# Design review: a minibinder against a MarR family regulator

The target is a MarR family transcriptional regulator from Gammaproteobacteria.

Target sequence: MPIATKRIYQAVSKQDGTRILLDRIWPRGIKKADAQIDLWPKDLTPSTELRKWFHEDTERHWPEFQQRYRQELQQHLDVVEEIRQLAQKGPITLLTAAENEQHNHLQVFKQLLEHPGK

Starting binder sequence: VQHLRRRIAAALDTERKLNQARIFNMLIVADSRSSGRQKRQRRQRLVELARMEDVALAEEDNERAQLARALQ

All structures and all shifts in binding described here come from computation, not from measurement.

## The polar edge at target Lys42 and Asp43

Step 1 makes the change Glu60Pro in the binder's second helix, where the glutamate forms a salt bridge with target Lys42. All told, the variant is predicted to bind far more weakly, and the starting sequence remains the working design. No reliable bound arrangement emerges. Proline removes the negative charge and tends to disrupt a helix, so either effect could be responsible.

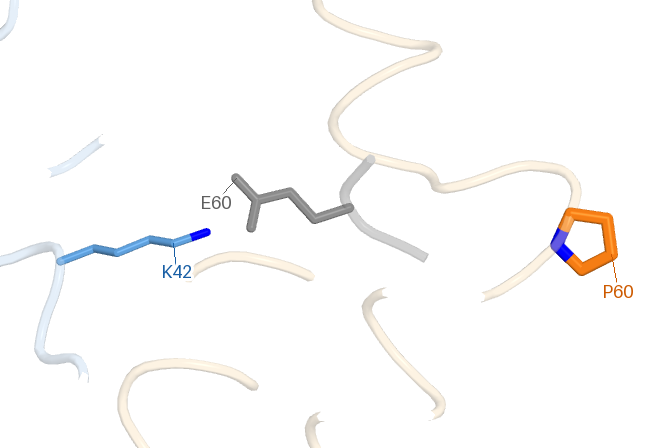
Glu60Pro overlaid on the earlier pose near target Lys42, with the old side chain in gray, the new one in orange and the target in blue. Here and below, any dashes link polar atoms that lie close in one sampled model; a bond that most other predictions lack is treated as absent in the text.

Step 2 is Arg16His, in the first helix, replacing an arginine that makes a salt bridge with target Asp43. Relative to the working design, this gives a better predicted binder, and His16 is carried forward. The histidine hydrogen bonds to the same aspartate, which suggests that a compact polar partner is enough here. The contacts alone do not explain the gain.

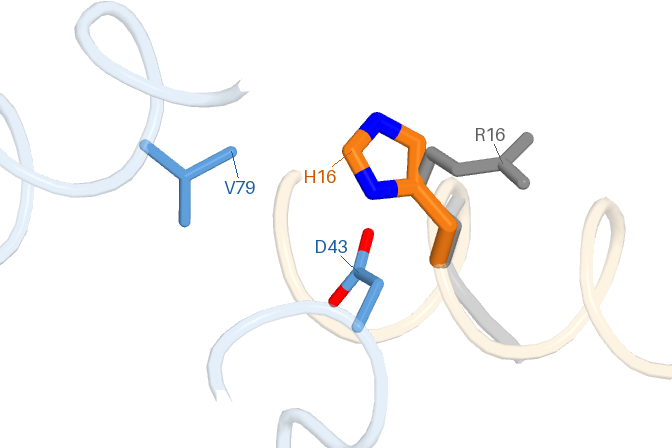
Arg16His with target Asp43 and Val79.

## The middle of the first helix and its flanks

Step 3 is Gln20Glu, at a first-helix position that rests against target Val79. Predicted affinity goes down sharply, and the change is dropped. The variant cannot be placed on the target with confidence. Glutamate is almost the same shape as glutamine, so charge is the likely cause: it brings an acid close to target Asp78 and Glu82.

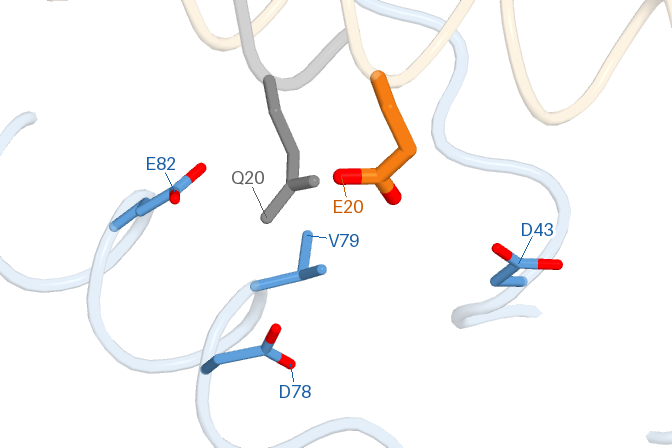
Gln20Glu with target Asp43, Asp78, Val79 and Glu82.

Step 4 combines Arg22His + Leu27Val in the first helix. Arg22 hydrogen bonds to the backbone of target Asp38, while Leu27 lies against target Gln85, Leu86 and Lys89. Grafting the pair onto the working design greatly loosens its modelled grip, and neither is kept.

His22 touches target Leu39 but lacks the hydrogen bond, and Val27 keeps the leucine's partners. Nearby, binder Ile23 shifts from target Leu86 to Ile83, and binder Met26 and Asp31 gain contact with target Thr18 and Lys89, respectively. The lost hydrogen bond is a plausible cause, though the two changes are not separated.

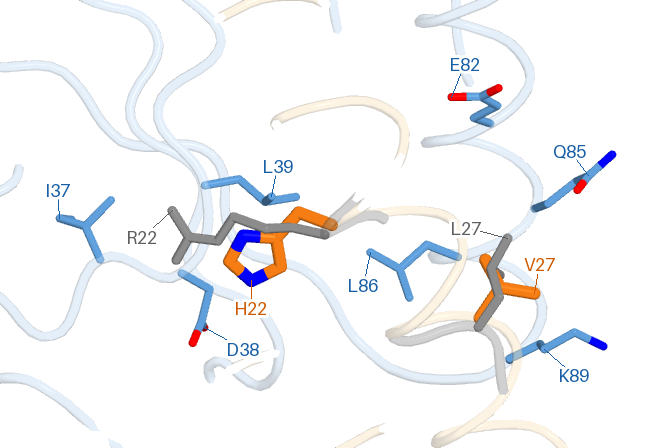
Arg22His + Leu27Val with target Asp38, Leu39, Gln85, Leu86 and Lys89.

Step 5 pairs Asn19Trp + Asp31Glu. Asn19, in the first helix, hydrogen bonds to the backbone of target Trp40, and Asp31, in the binder's loop, only grazes target Lys89. The resulting complex is predicted to be much looser, so the working design stands. No dependable pose is found. Tryptophan may be too large for a site so near the target's backbone, but the loop change could also contribute.

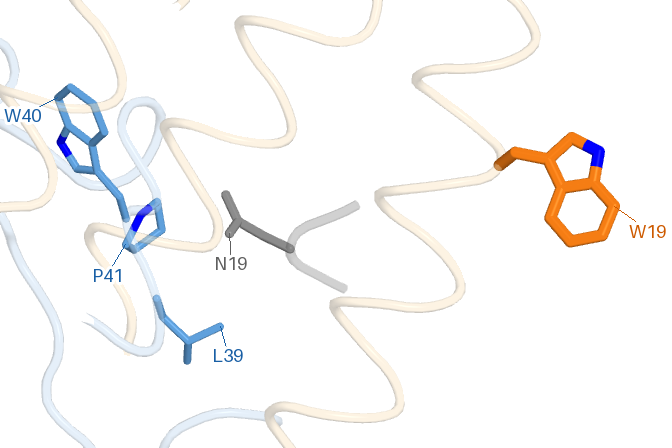
Asn19Trp overlaid on the earlier pose, with target Leu39, Trp40 and Pro41.

Step 6 is His16Met + Glu53Tyr. His16 holds the hydrogen bond to target Asp43, and Glu53, in the second helix, brushes target Lys32 and Trp40. All told, this variant is computed to bind far more weakly and is set aside. Its position on the target is uncertain. Methionine cannot replace histidine's hydrogen bond, which may account for the loss, although the added bulk of tyrosine cannot be excluded.

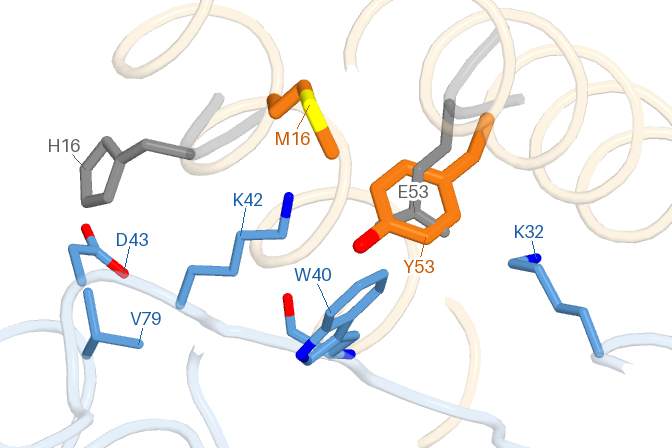
His16Met + Glu53Tyr overlaid on the earlier pose, with target Lys32, Trp40 and Asp43.

Step 7 tries Gln20Arg, again replacing the glutamine that lies on target Val79. The change makes a better predicted binder than the working design and is adopted. Arg20 keeps the Val79 contact, leans on target Glu82, and forms salt bridges with target Asp78 and Glu82. Together with the glutamate result, this points to charge complementarity: the arginine's stem can cover the valine while its positive tip reaches the acids.

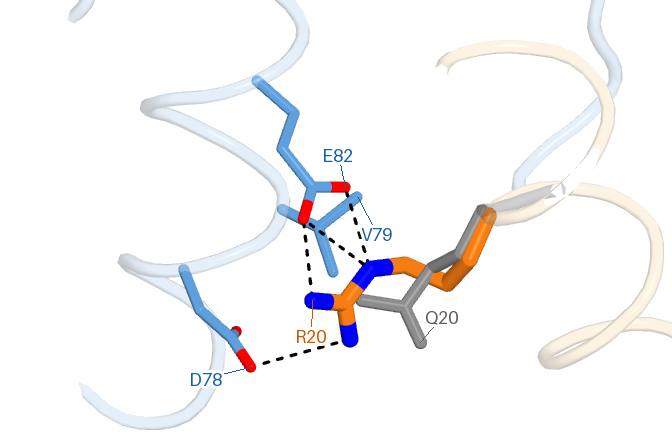
Gln20Arg with target Asp78, Val79 and Glu82.

Step 8 is Asn19Phe, replacing the asparagine that bonds to the backbone of target Trp40. Predicted affinity falls steeply, and Asn19 stays. The ring contacts target Leu39, Pro41, Val79 and Ile83, but the hydrogen bond is gone. As with tryptophan, a large aromatic group may keep the helix from seating well, even when it finds hydrophobic neighbours.

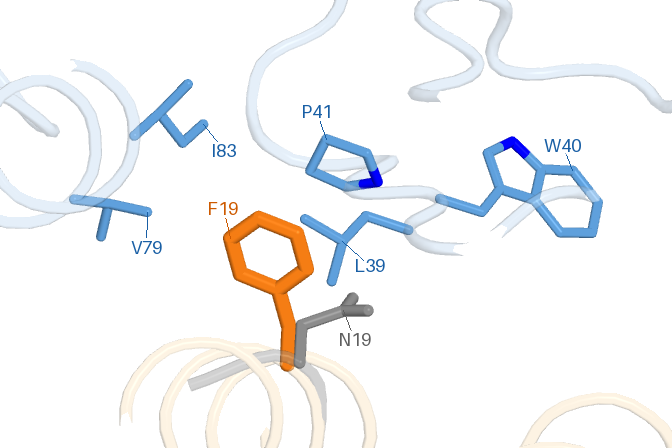
Asn19Phe with target Leu39, Trp40, Pro41, Val79 and Ile83.

Step 9 makes Glu15Gln in the first helix, where the glutamate has a salt bridge with target Lys42. Adding it to the working design leaves the predicted grip about the same, and it is not carried forward. Gln15 scarcely reaches the lysine, and binder Arg20 shifts its packing from target Glu82 to Asp78. This salt bridge seems to contribute little, perhaps because binder Glu60 also pairs with Lys42.

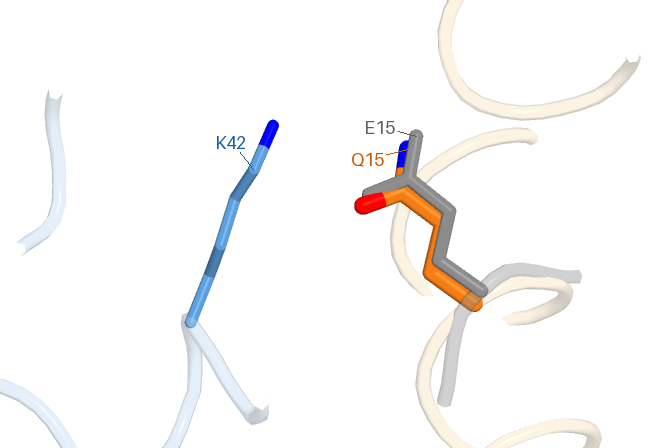
Glu15Gln with target Lys42.

Step 10 combines Asn19Val + Arg22Lys. The old residues hydrogen bond to the target's backbone, at Trp40 and Asp38 respectively. The complex bearing both changes is expected to be tighter, and both enter the working design.

Val19 gives up its hydrogen bond and sits against target Pro41. Lys22 preserves the bond to Asp38 and adds contact with target Leu39, while the packing of binder Arg20 moves from target Glu82 to Asp78. Valine may fit where aromatic rings crowd, and lysine has a reach that histidine apparently lacks. Neither change is tested alone, so the credit belongs to the pair.

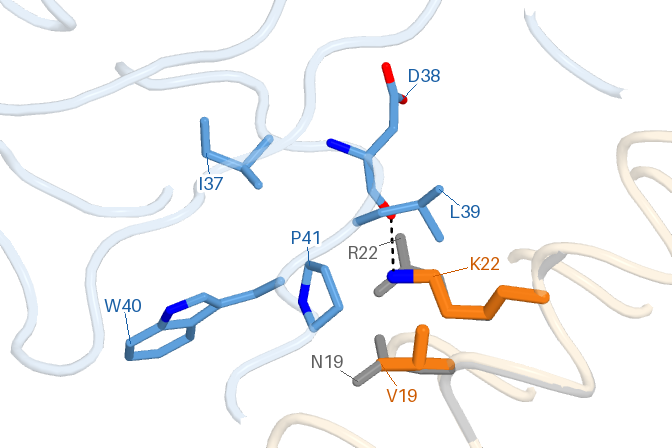
Asn19Val + Arg22Lys with target Ile37, Asp38, Leu39, Trp40 and Pro41.

## The rim of the interface

Step 11 is Asp54Asn + Glu63Ala, both in the second helix. Neither residue has a persistent target contact in the working design, although Asp54 pairs with target Lys32 in the starting complex. All told, the variant is predicted to bind about as well, and the working design is retained. The new residues also stay clear of the target, so these acids appear dispensable.

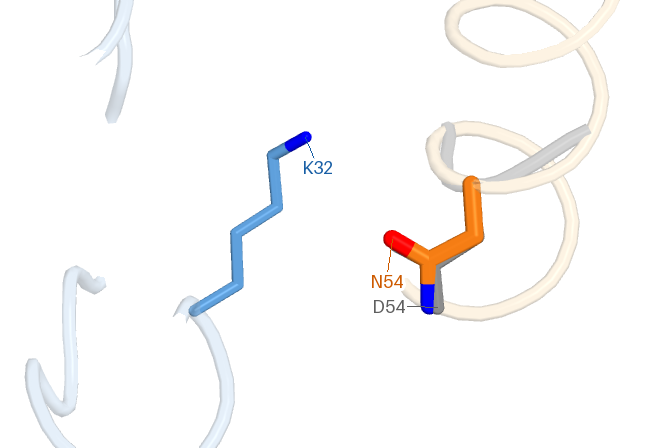
Asp54Asn with target Lys32.

Step 12 introduces Ala9Glu early in the first helix, where the alanine makes no lasting contact with the target. Relative to the working design, the result is a much poorer predicted binder, and it is discarded. No convincing complex forms, and the contacts do not explain why. An effect of the added size or charge on the binder's own fold is one possibility.

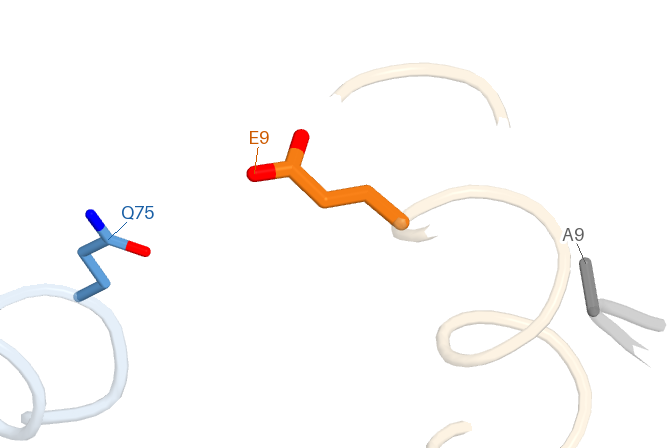
Ala9Glu overlaid on the earlier pose, with target Gln75.

Step 13 is His16Trp, at the hydrogen bond to target Asp43. Predicted affinity drops a long way, so His16 stays. The variant has no well-defined binding pose. Tryptophan also carries a ring NH, but its larger ring system probably cannot present that donor to the aspartate in the space available.

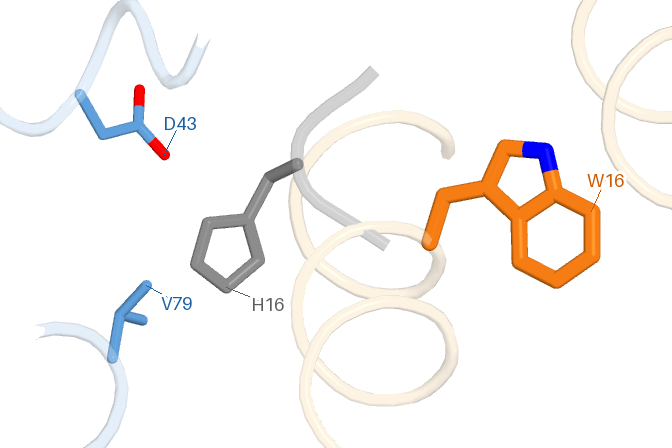
His16Trp overlaid on the earlier pose, with target Asp43 and Val79.

## The ends of the site, at target Lys89 and Asp43

Step 14 places Asp31Phe in the binder's loop, where the aspartate makes only glancing contact with target Lys89. Grafting it onto the working design severely loosens the computed grip, and it is rejected. There is no trustworthy pose to inspect, and so faint a contact hardly explains the loss. The aspartate may support the loop's shape, or offer a favourable charge near the lysine.

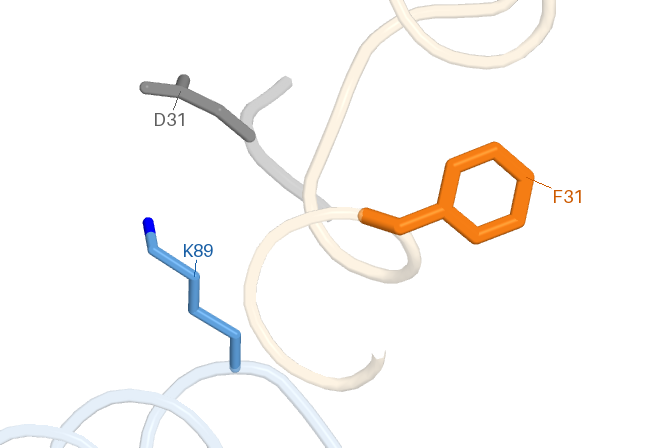
Asp31Phe overlaid on the earlier pose, with target Lys89.

Step 15 is Leu27Glu, replacing the leucine that lies across target Gln85, Leu86 and Lys89. The modelled complex is about as tight as before, and Leu27 is retained. Glu27 touches only Lys89, and binder Ile23 trades target Leu86 for Ile83. The leucine's packing appears to be optional, or else an acid near the lysine makes up for it.

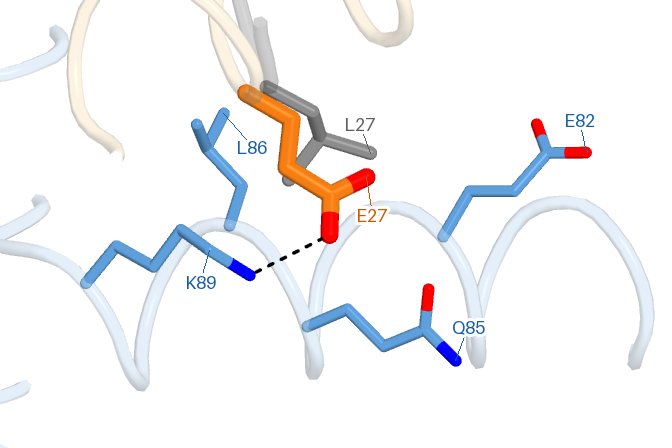
Leu27Glu with target Glu82, Gln85, Leu86 and Lys89.

Step 16 pairs His16Leu + Asp54Val. His16 bonds to target Asp43, whereas Asp54 has no regular partner on the target. All told, the variant is expected to bind far more weakly and is not kept. It finds no reliable placement. Leucine cannot hydrogen bond to the aspartate, which fits the other losses at position 16, but valine is a poor helix former and may add a cost of its own.

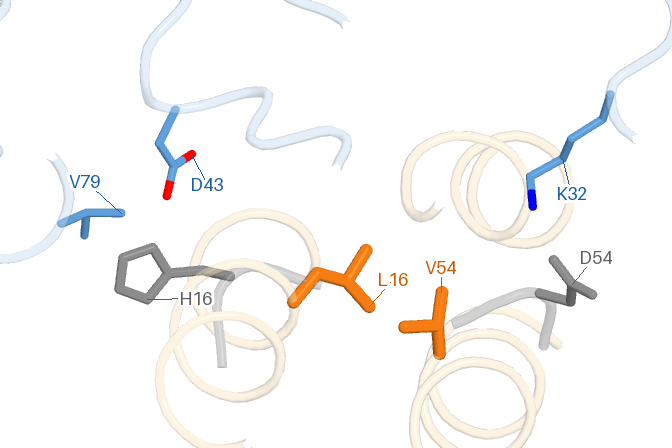
His16Leu + Asp54Val overlaid on the earlier pose, with target Lys32, Asp43 and Val79.

Step 17 is Ala30Leu + Asp54Leu. Ala30, at the end of the first helix, sits against target Lys89, and Asp54 is not consistently in contact. Against the working design, the pair makes a far poorer predicted binder, and both are dropped. The bound geometry is unresolved. Leucine may crowd the lysine at position 30, or position 54 may need to stay polar; this step cannot distinguish the two.

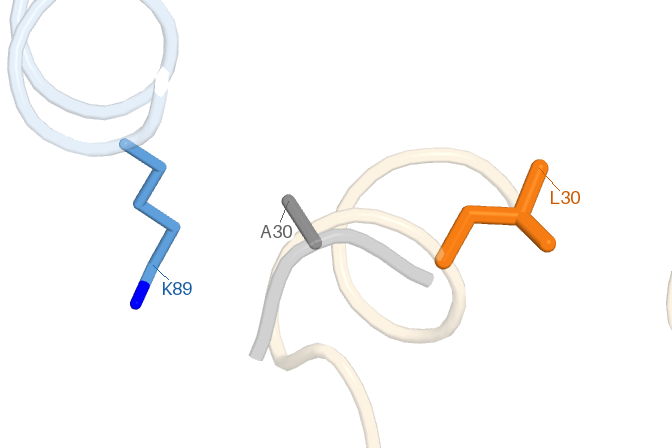
Ala30Leu overlaid on the earlier pose, with target Lys89.

Step 18 tries Leu27Ser at the contact with target Gln85, Leu86 and Lys89. Predicted affinity stays about the same, and the leucine remains. Ser27 only skims Leu86 and Lys89. Binder Ile23 again moves from target Leu86 to Ile83, and binder Asp31 settles against Lys89 with a salt bridge, which may compensate. This tolerance makes Arg22His the likelier cause of the loss in step 4, without proving it.

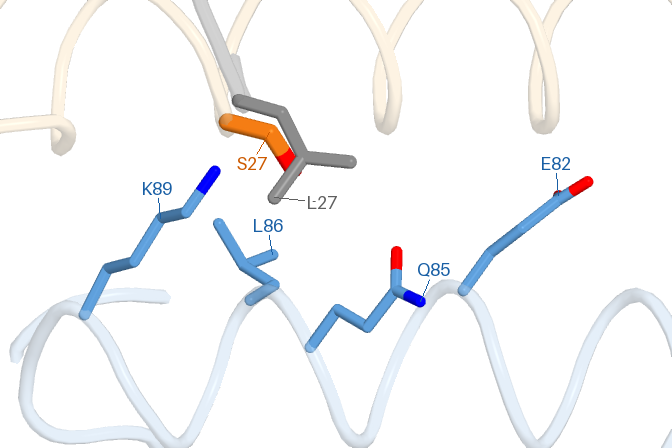
Leu27Ser with target Glu82, Gln85, Leu86 and Lys89.

Step 19 is His16Arg, which restores the starting residue in place of the histidine bonded to target Asp43. The predicted complex is essentially no tighter or looser, and His16 is kept. Arg16 lies against the aspartate and forms a salt bridge with it. Histidine's advantage in step 2 does not recur, perhaps because binder positions 19, 20 and 22 now differ.

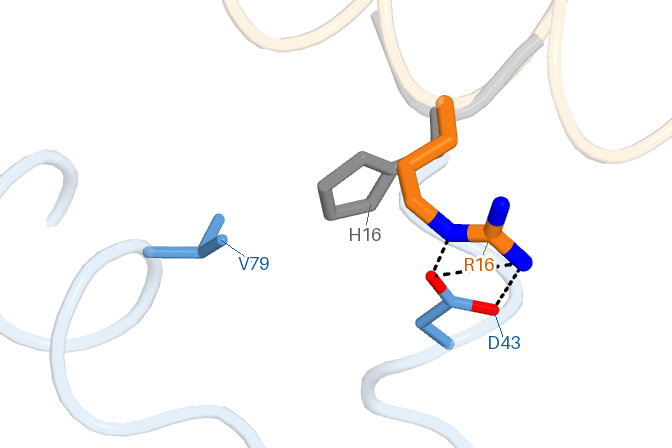
His16Arg with target Asp43 and Val79.

## The interface as a whole

The best design of the series carries Arg16His + Asn19Val + Gln20Arg + Arg22Lys. It is predicted to bind far better than the start, and its interface is modelled with confidence.

Final binder sequence: VQHLRRRIAAALDTEHKLVRAKIFNMLIVADSRSSGRQKRQRRQRLVELARMEDVALAEEDNERAQLARALQ

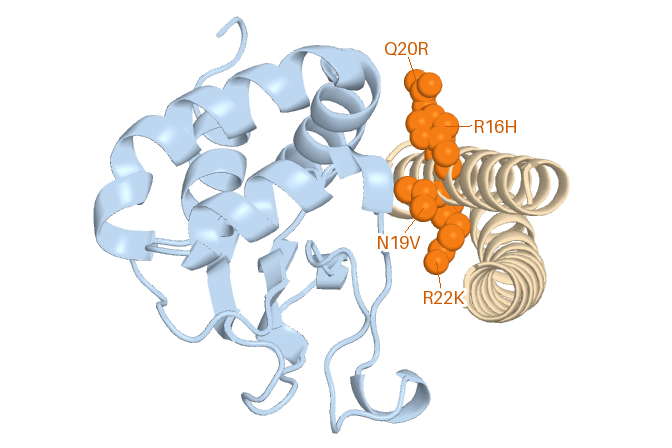
The whole final complex, with the target in pale blue, the binder in pale orange and the side chains that differ from the start as orange spheres.

The predictions favour a binder whose first helix carries most of the interface. Position 16 needs a polar partner for target Asp43, with histidine and arginine about equal in the final setting. Position 20 does best with arginine, reaching target Asp78 and Glu82 across Val79. Positions 19 and 22 are favoured as a pair: a compact valine on target Pro41, and a lysine long enough to bond to the backbone of target Asp38.

Binder Ile23 and Met26 cover target Leu39 and Leu86, and binder Leu57 rests on target Trp40. These hydrophobic residues are never varied, so their importance is inferred from structure alone. Of the binder acids facing target Lys42, Glu15 tolerates glutamine, while Glu60 is tested only with proline. Position 27 is permissive, accepting glutamate or serine despite the leucine's broad contact.

The predictions argue against an acid at binder position 9 or 20, tryptophan at 16, a large aromatic at 19, phenylalanine at 31 and proline at 60. Paired changes add more tentative warnings against nonpolar residues at 16 or 54, histidine at 22, and extra bulk at 30 or 53. Overall, they favour modestly sized hydrophobic side chains at the centre, bordered by polar groups matched to the target's acids and exposed backbone.